An exposed β-strand offers a binder backbone hydrogen bonds, but the side chains around it pose a mixed chemical problem. At this site on a UTRA domain-containing protein from Actinomycetes, greasy valines lay among polar strand residues, near a helix bearing an arginine and a tryptophan. A nanobody (VHH) was edited against this surface, and each variant was compared with the parent, the best design up to that point. All structures and binding outcomes were computed, and none was measured.

Target sequence: MTTDAPTGLLHLLSVGKEKELILRVHGTMPAAERLVSWMEQGAVVSLQVSHEGEPGTFTYVVNFRHVVAARFAPYARTRISSF

Starting nanobody: QVQLVESGGGPVEAGGSLRLSCAASGRTSSILLMAWFRQAPGKEREFLSVLDWSSGAASIADSVKGRFTMSRDPAKITVYLQMNGLKPEDTAVYYCAAARGGPYVELNANNPDLDWGQGTQVTVSS

Predicted complex (target, then binder):
Amino acid sequence: MTTDAPTGLLHLLSVGKEKELILRVHGTMPAAERLVSWMEQGAVVSLQVSHEGEPGTFTYVVNFRHVVAARFAPYARTRISSF
Amino acid sequence: QVQLVESGGGPVEAGGSLRLSCAASGRTSSILLMAWFRQAPGKEREFLSVLDWSSGAASIADSVKGRFTMSRDPAKITVYLQMNGLKPEDTAVYYCAAARGGPYVELNANNPDLDWGQGTQVTVSS
Repeated sequence: MTTDAPTGLLHLLSVGKEKELILRVHGTMPAAERLVSWMEQGAVVSLQVSHEGEPGTFTYVVNFRHVVAARFAPYARTRISSF
Repeated sequence: QVQLVESGGGPVEAGGSLRLSCAASGRTSSILLMAWFRQAPGKEREFLSVLDWSSGAASIADSVKGRFTMSRDPAKITVYLQMNGLKPEDTAVYYCAAARGGPYVELNANNPDLDWGQGTQVTVSS
């Protein structure tokens, strides 16, 4: 069962995709500079995420070499449908 | 701190299989993730796989997906890397890593929050 609300939503746009992948991220918020660095380096990063309507969190691994745009939206300021 | 000892490496013919083990000791209750990397001569360490310690769920890098799988034995505080269909380009030193930080972890050799084993050599002959 999920014990904490997500910290915010991480929006990722991958090469060749028209729609963003939106991840419900838990824990420490990544700074914008960190996201830029991950994209520049093609970093592989594990995140703790959740699905709407399901208890608990799980590890989601992103390879930032395929990400062309990323942003983090703090949860309290955004109402986003997850996909 | 967590001490990690890899084993199971060695010579193997192309097309063969090996199972690597990594046993953790020390402050193991703080482990959140365990991971496998490899480093071929003259190359940087390459991420291969990561396992969420609490759930046992694993993610595998695209470059080896379908050939390598990762698993654990929680009673022995040990993770495994099953490597099938080995190719000469898989020749490398294979490293185990453990992360105590969270909630996001950069899976690269320069992350100071990773504890590392000393590695085990895998040599794949053609």

Numbering is sequential along each chain rather than by an antibody scheme. In the starting model, binder CDR3 ran along a target strand, with V105 and L107 pairing backbone to backbone with target S46 and V44. Binder P103 rested against target G27 and T28, and Y104 against target P30 and W38. Binder E106 formed a salt bridge with target R34 and both hydrogen-bonded to and lay against W38. Outside CDR3, binder F47, D52 and S59 met target V44, T59 and V61, respectively.

With V105→T, the first step, the binder likely ranked above the starting design. This CDR3 position kept its backbone bond to target S46, and binder Y104 gained a hydrogen bond to target R34. Threonine retains valine's strand-favoring branched shape, and its hydroxyl may have suited the polar neighbor. The variant became the parent.

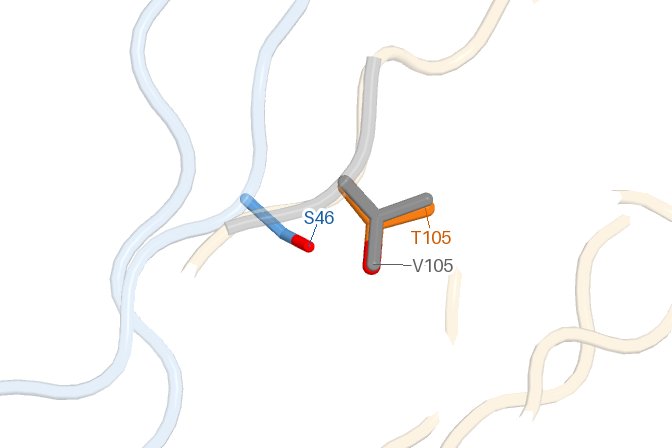
V105→T beside target S46, with the old side chain gray, the new one orange and target residues blue. Here and below, any dashes link polar atoms that lie close in one sampled model; a bond that most other predictions lack is treated as absent in the text.

In silico, L32→Y/R100→S/T105→V lowered affinity sharply. Binder L32 in CDR1 had only grazed target M1 and Q48, and R100 in CDR3 had no stable partner, yet the variant could not be placed reliably. Valine at 105 had paired with target S46 in the starting design, which cast suspicion on the other edits, although their contacts offered no explanation.

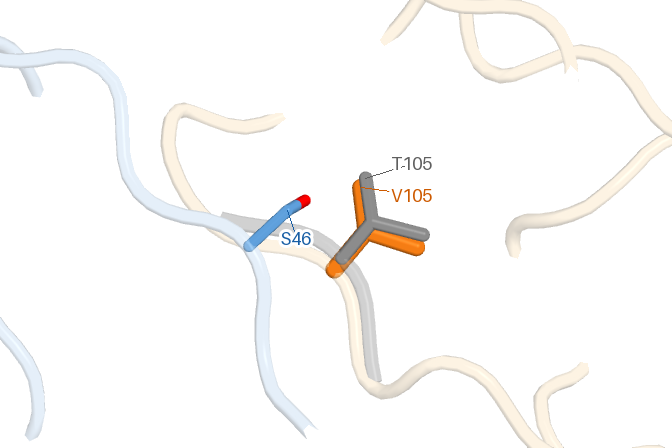
T105→V beside target S46.

The V50→I/Y104→N/E106→P variant was predicted to bind far worse, and its placement was uncertain. Binder V50 in CDR2 had been marginal against target V61, but Y104 had covered target P30, W38 and V45, and E106 had engaged R34 and W38. Losing both the ring and the charge was a plausible cause, as was the strain proline puts on a paired strand.

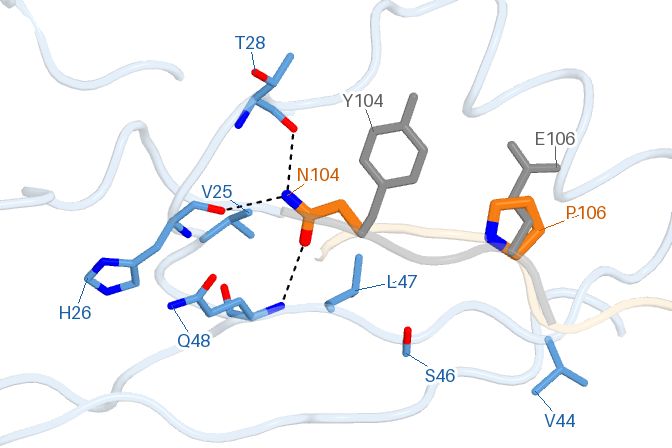
Y104→N/E106→P with target V25, H26, T28, V44 and S46 to Q48.

Set against the parent, P103→I was a much weaker binder in the prediction. The proline had nestled against target G27 and T28 and made a backbone bond to Q48, whereas isoleucine gave no dependable binding mode. A side chain branched next to the backbone may have fitted this part of CDR3 poorly.

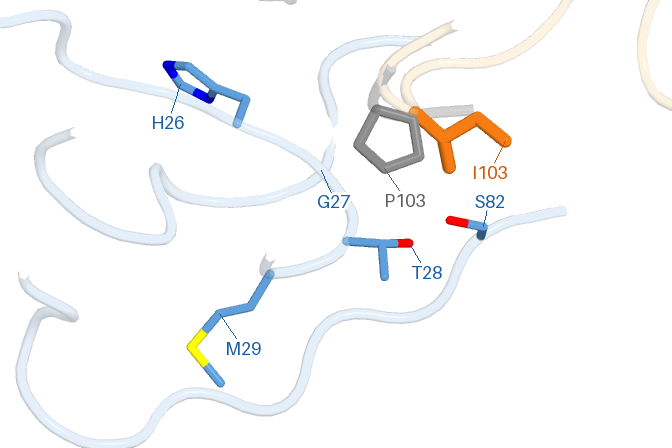
P103→I with target H26 to M29 and S82.

With I31→R/P103→Y/T105→V, the binder likely ranked above the parent. Binder position 31 in CDR1, previously unengaged, now lay against target Q48. Y103 kept the backbone bond to Q48, spread over target D4, H26, G27 and Q48, and hydrogen-bonded to D4. V105 still paired with target S46, and binder V50 settled against target V61, while Y104 lost its bond to target R34. The broader contact may have helped, but no edit could be credited alone. All three were carried forward.

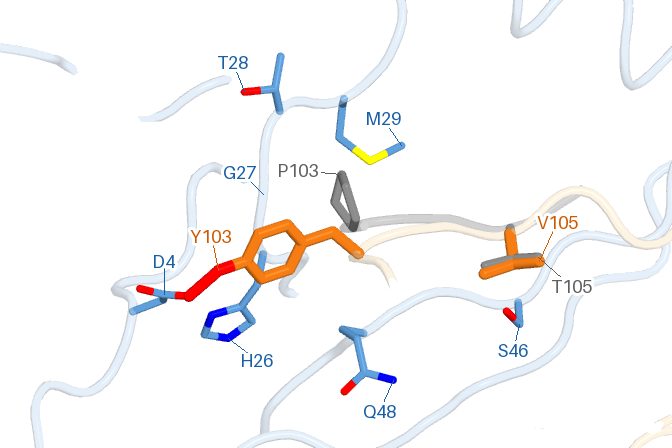
P103→Y/T105→V with target D4, H26 to M29, S46 and Q48.

Modelling indicated that S59→G/G102→L/Y104→K greatly lowered affinity, leaving no trustworthy complex. Binder S59 in CDR2 had touched target V61, G102 had skimmed Q48, and Y104 had covered P30, W38 and V45. Lysine would replace that aromatic cover with a positive charge near target R34, though the other edits could also have contributed.

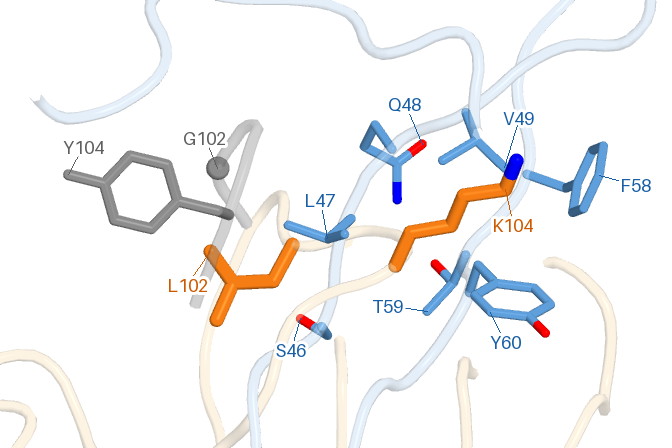
Y104→K/G102→L overlaid on the parent's pose, with target S46 to V49 and F58 to Y60.

The E106→Y variant was computed to bind far worse. Glutamate had paired with target R34 and accepted a hydrogen bond from W38, and with tyrosine the binder had no well-defined position. As a lone edit, this suggested that a neutral ring could not replace the carboxylate, even beside a tryptophan.

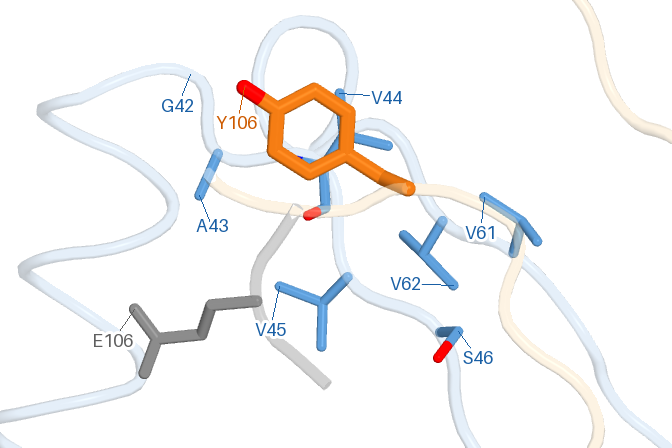
E106→Y overlaid on the parent's pose, with target G42 to S46, V61 and V62.

Relative to the parent, G102→E was predicted to be a much weaker binder. The glycine had only brushed target Q48, and the glutamate found no lasting contact in a complex that adopted a different pose. CDR3 may have needed glycine's small size or backbone freedom here.

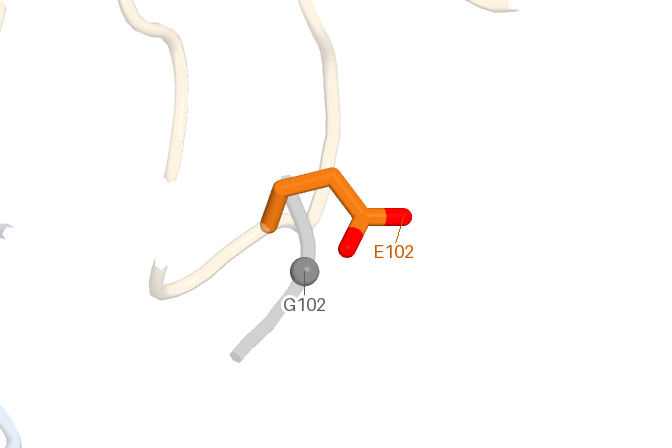
G102→E, with the parent laid onto the new pose and no target residue near enough to draw.

With D52→Q/V105→T/E106→I, the binder likely ranked far below the parent, and no reliable arrangement emerged. The edits removed the CDR2 aspartate that hydrogen-bonded to target T59 and the glutamate that held target R34. Threonine at 105 had already proved compatible with pairing to target S46, so the lost acids were the likelier cause.

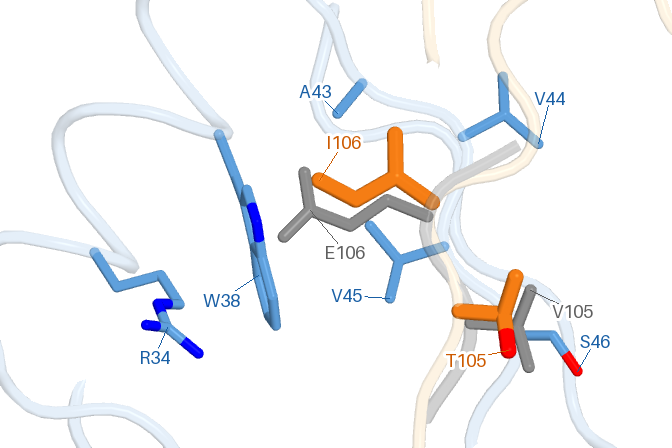
E106→I/V105→T with target R34, W38 and A43 to S46.

In silico, R31→N/L33→Q/L107→F lowered affinity. Binder N31 gave up arginine's contact with target Q48 and merely grazed M1. Q33 in CDR1 turned a faint contact into a hydrogen bond to target S46, F107 kept leucine's backbone and side-chain contacts with V44, and Y104 both bonded to and leaned on target R34. Added hydrogen bonds therefore did not ensure a gain, and the loss of R31 may have outweighed them.

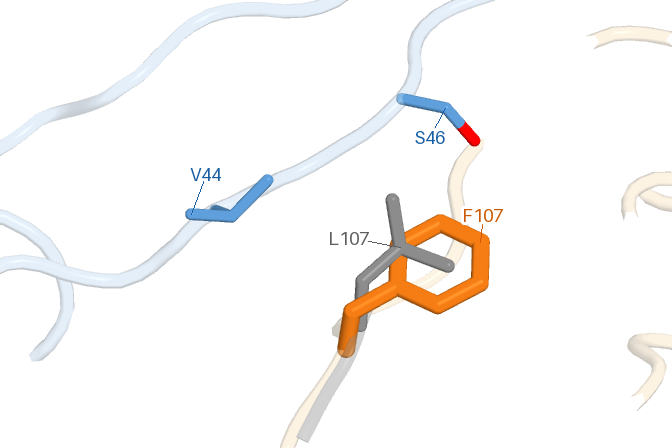
L107→F with target V44 and S46.

The Y103→P/N110→R variant was predicted to bind better. Proline retained target G27 and the backbone bond to Q48 but surrendered tyrosine's contacts with D4 and H26, and binder V50 eased away from target V61. Position 110 in CDR3 had no persistent partner before or after. The contacts did not explain the gain, which might have reflected a stiffer loop or the added charge. This variant became the parent.

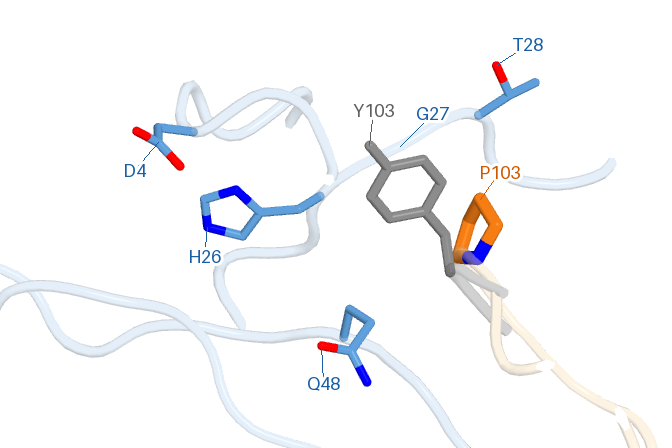
Y103→P with target D4, H26 to T28 and Q48.

Compared with the parent, R31→T/V105→R/E106→W was a far weaker binder in the model and could not be docked with confidence. Binder R31 had by then only skimmed target T2 and Q48, whereas V105 had paired with S46 and E106 had held R34 and W38. Removing the acid while adding a cation next to it probably disfavored the approach to target R34.

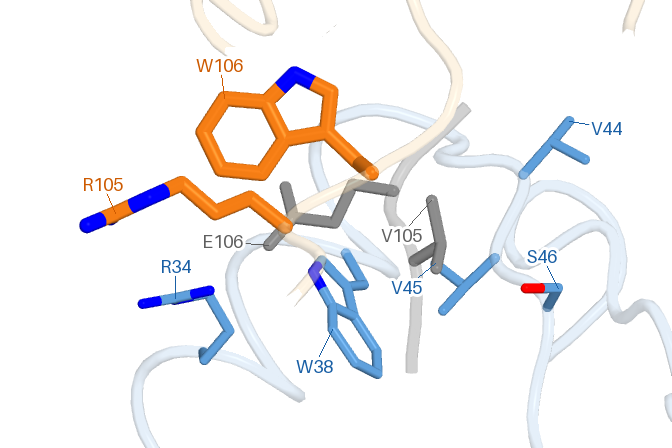
E106→W/V105→R overlaid on the parent's pose, with target R34, W38 and V44 to S46.

With L33→N/V105→K, the binder likely ranked far below the parent, again without a credible placement. Binder L33 had lightly touched target S46, the backbone partner of V105. Lysine has less strand preference than valine or threonine and may have unsettled that pairing, but its effect was not separated from that of N33.

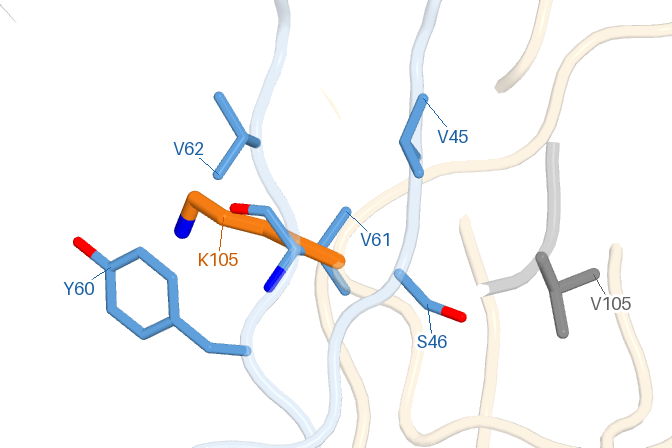
V105→K overlaid on the parent's pose, with target V45, S46 and Y60 to V62.

By computation, P103→V lowered affinity. Valine kept target G27 and the backbone bond to Q48 and added H26, while binder Y104 lost contact with target M29. As with isoleucine, branching near the backbone may have disturbed the loop, here shifting the adjacent ring.

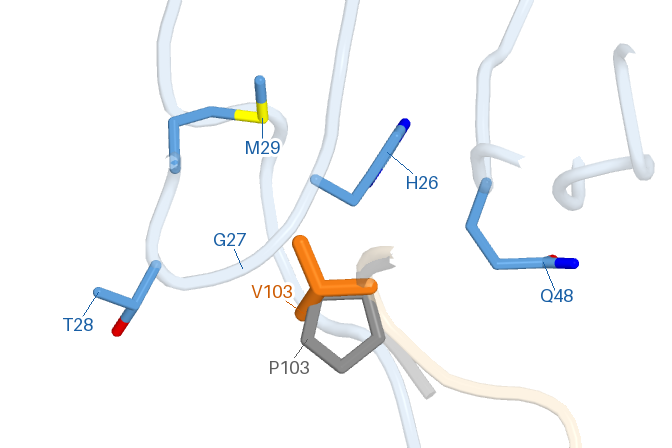
P103→V with target H26 to M29 and Q48.

The L107→G variant was predicted to bind far worse, with no settled binding mode. Leucine had both lain against target V44 and paired with its backbone. Glycine can still make backbone bonds, so the loss pointed to a need for hydrophobic cover, or for a less flexible strand.

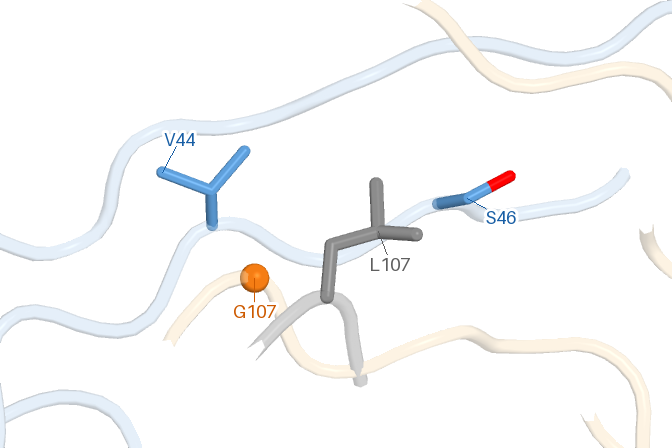
L107→G with target V44 and S46.

Set against the parent, L32→A was an equivalent binder in the prediction. Neither side chain at this CDR1 position engaged the target consistently, so the leucine's bulk appeared dispensable. The parent was retained.

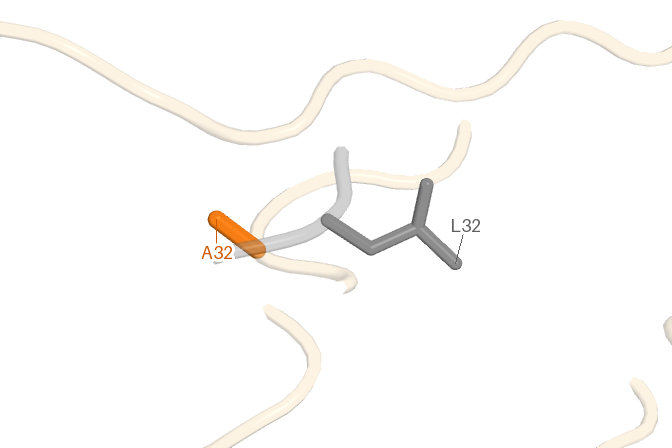
L32→A, with no target residue near enough to draw.

With P103→V/R110→L, the binder likely ranked far below the parent. V103 again met target H26, G27 and Q48, and binder V50 and D62 gained contacts with target V61 and H66, respectively. Position 110 remained unengaged. Because P103→V alone had cost less, R110 appeared preferable to leucine, perhaps through long-range electrostatics or solvent exposure.

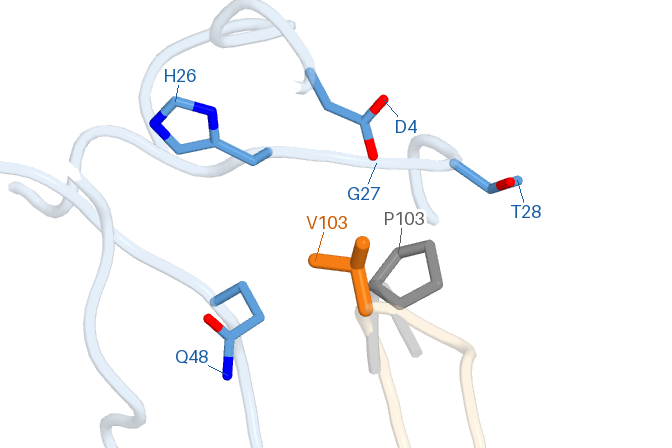
P103→V with target D4, H26 to T28 and Q48.

In silico, R31→M/D52→N lowered affinity substantially. Binder M31 lost arginine's light touch on target T2 and Q48, and N52 kept the hydrogen bond to T59 but not the close fit against it. These modest changes hardly explained so large a loss. Both edits removed a charge, and either could have mattered.

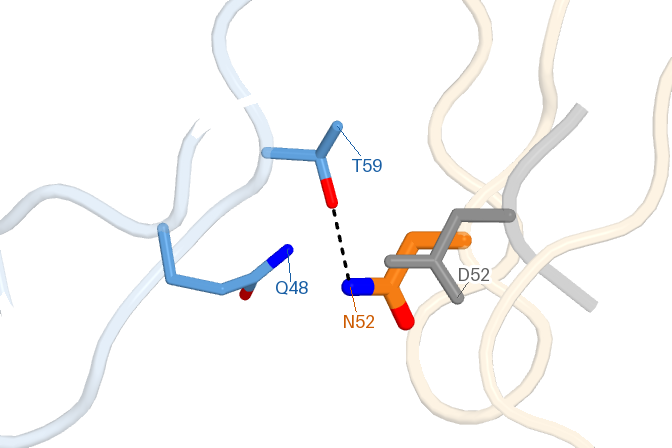
D52→N with target Q48 and T59.

The S59→F/Y104→L/L107→R variant was predicted to bind far worse and had no reliable placement. It put a bulky ring where binder S59 had met target V61, removed the tyrosine covering target M29, P30 and W38, and brought a charge to the greasy contact with V44. Any of these could have been responsible.

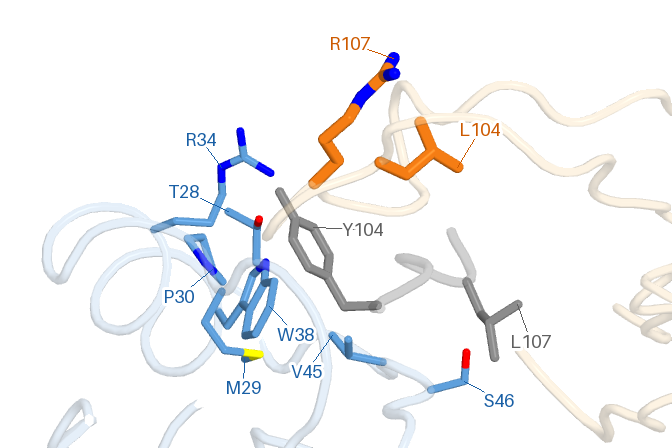
Y104→L/L107→R overlaid on the parent's pose, with target T28 to P30, R34, W38, V45 and S46.

The best design overall came from the eleventh step. Its interface was modelled with confidence, and it was predicted to bind far better than the start. Positions 103 and 105 had returned to their original residues, leaving only I31→R/N110→R, whose sparse direct contacts did not account for the gain.

Final nanobody: QVQLVESGGGPVEAGGSLRLSCAASGRTSSRLLMAWFRQAPGKEREFLSVLDWSSGAASIADSVKGRFTMSRDPAKITVYLQMNGLKPEDTAVYYCAAARGGPYVELNARNPDLDWGQGTQVTVSS

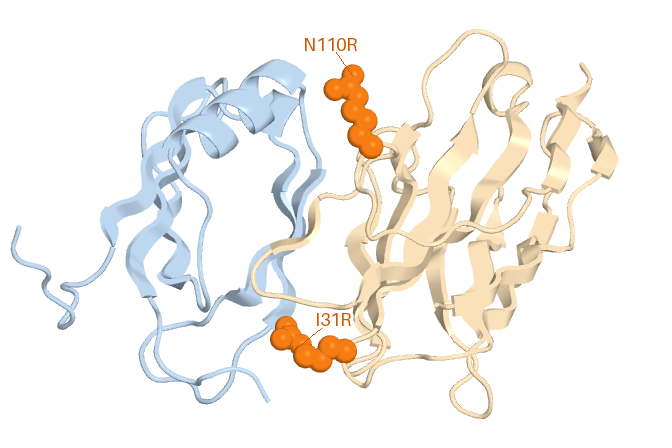
The final complex, with the target pale blue, the binder pale orange and side chains that differ from the start as orange spheres.

For this target, the predictions favored a CDR3 whose positions 103, 105 and 107 paired with the backbone of target Q48, S46 and V44. They favored glycine at binder position 102, proline at 103 (tyrosine was also accommodated), tyrosine at 104 over the target's M29, P30 and W38, and valine or threonine at 105. Glutamate at 106 suited target R34 and W38, and a sizeable hydrophobic residue at 107 suited V44. Binder F47, D52 and S59 supplied supporting contacts, and arginines at 31 and 110 were favored for less evident reasons. The predictions argued against valine or isoleucine at 103, enlarging G102, neutralizing E106 and stripping the side chain from 107. On evidence from combined edits only, they also disfavored replacing Y104 or D52 and putting positive charge at 104, 105 or 107.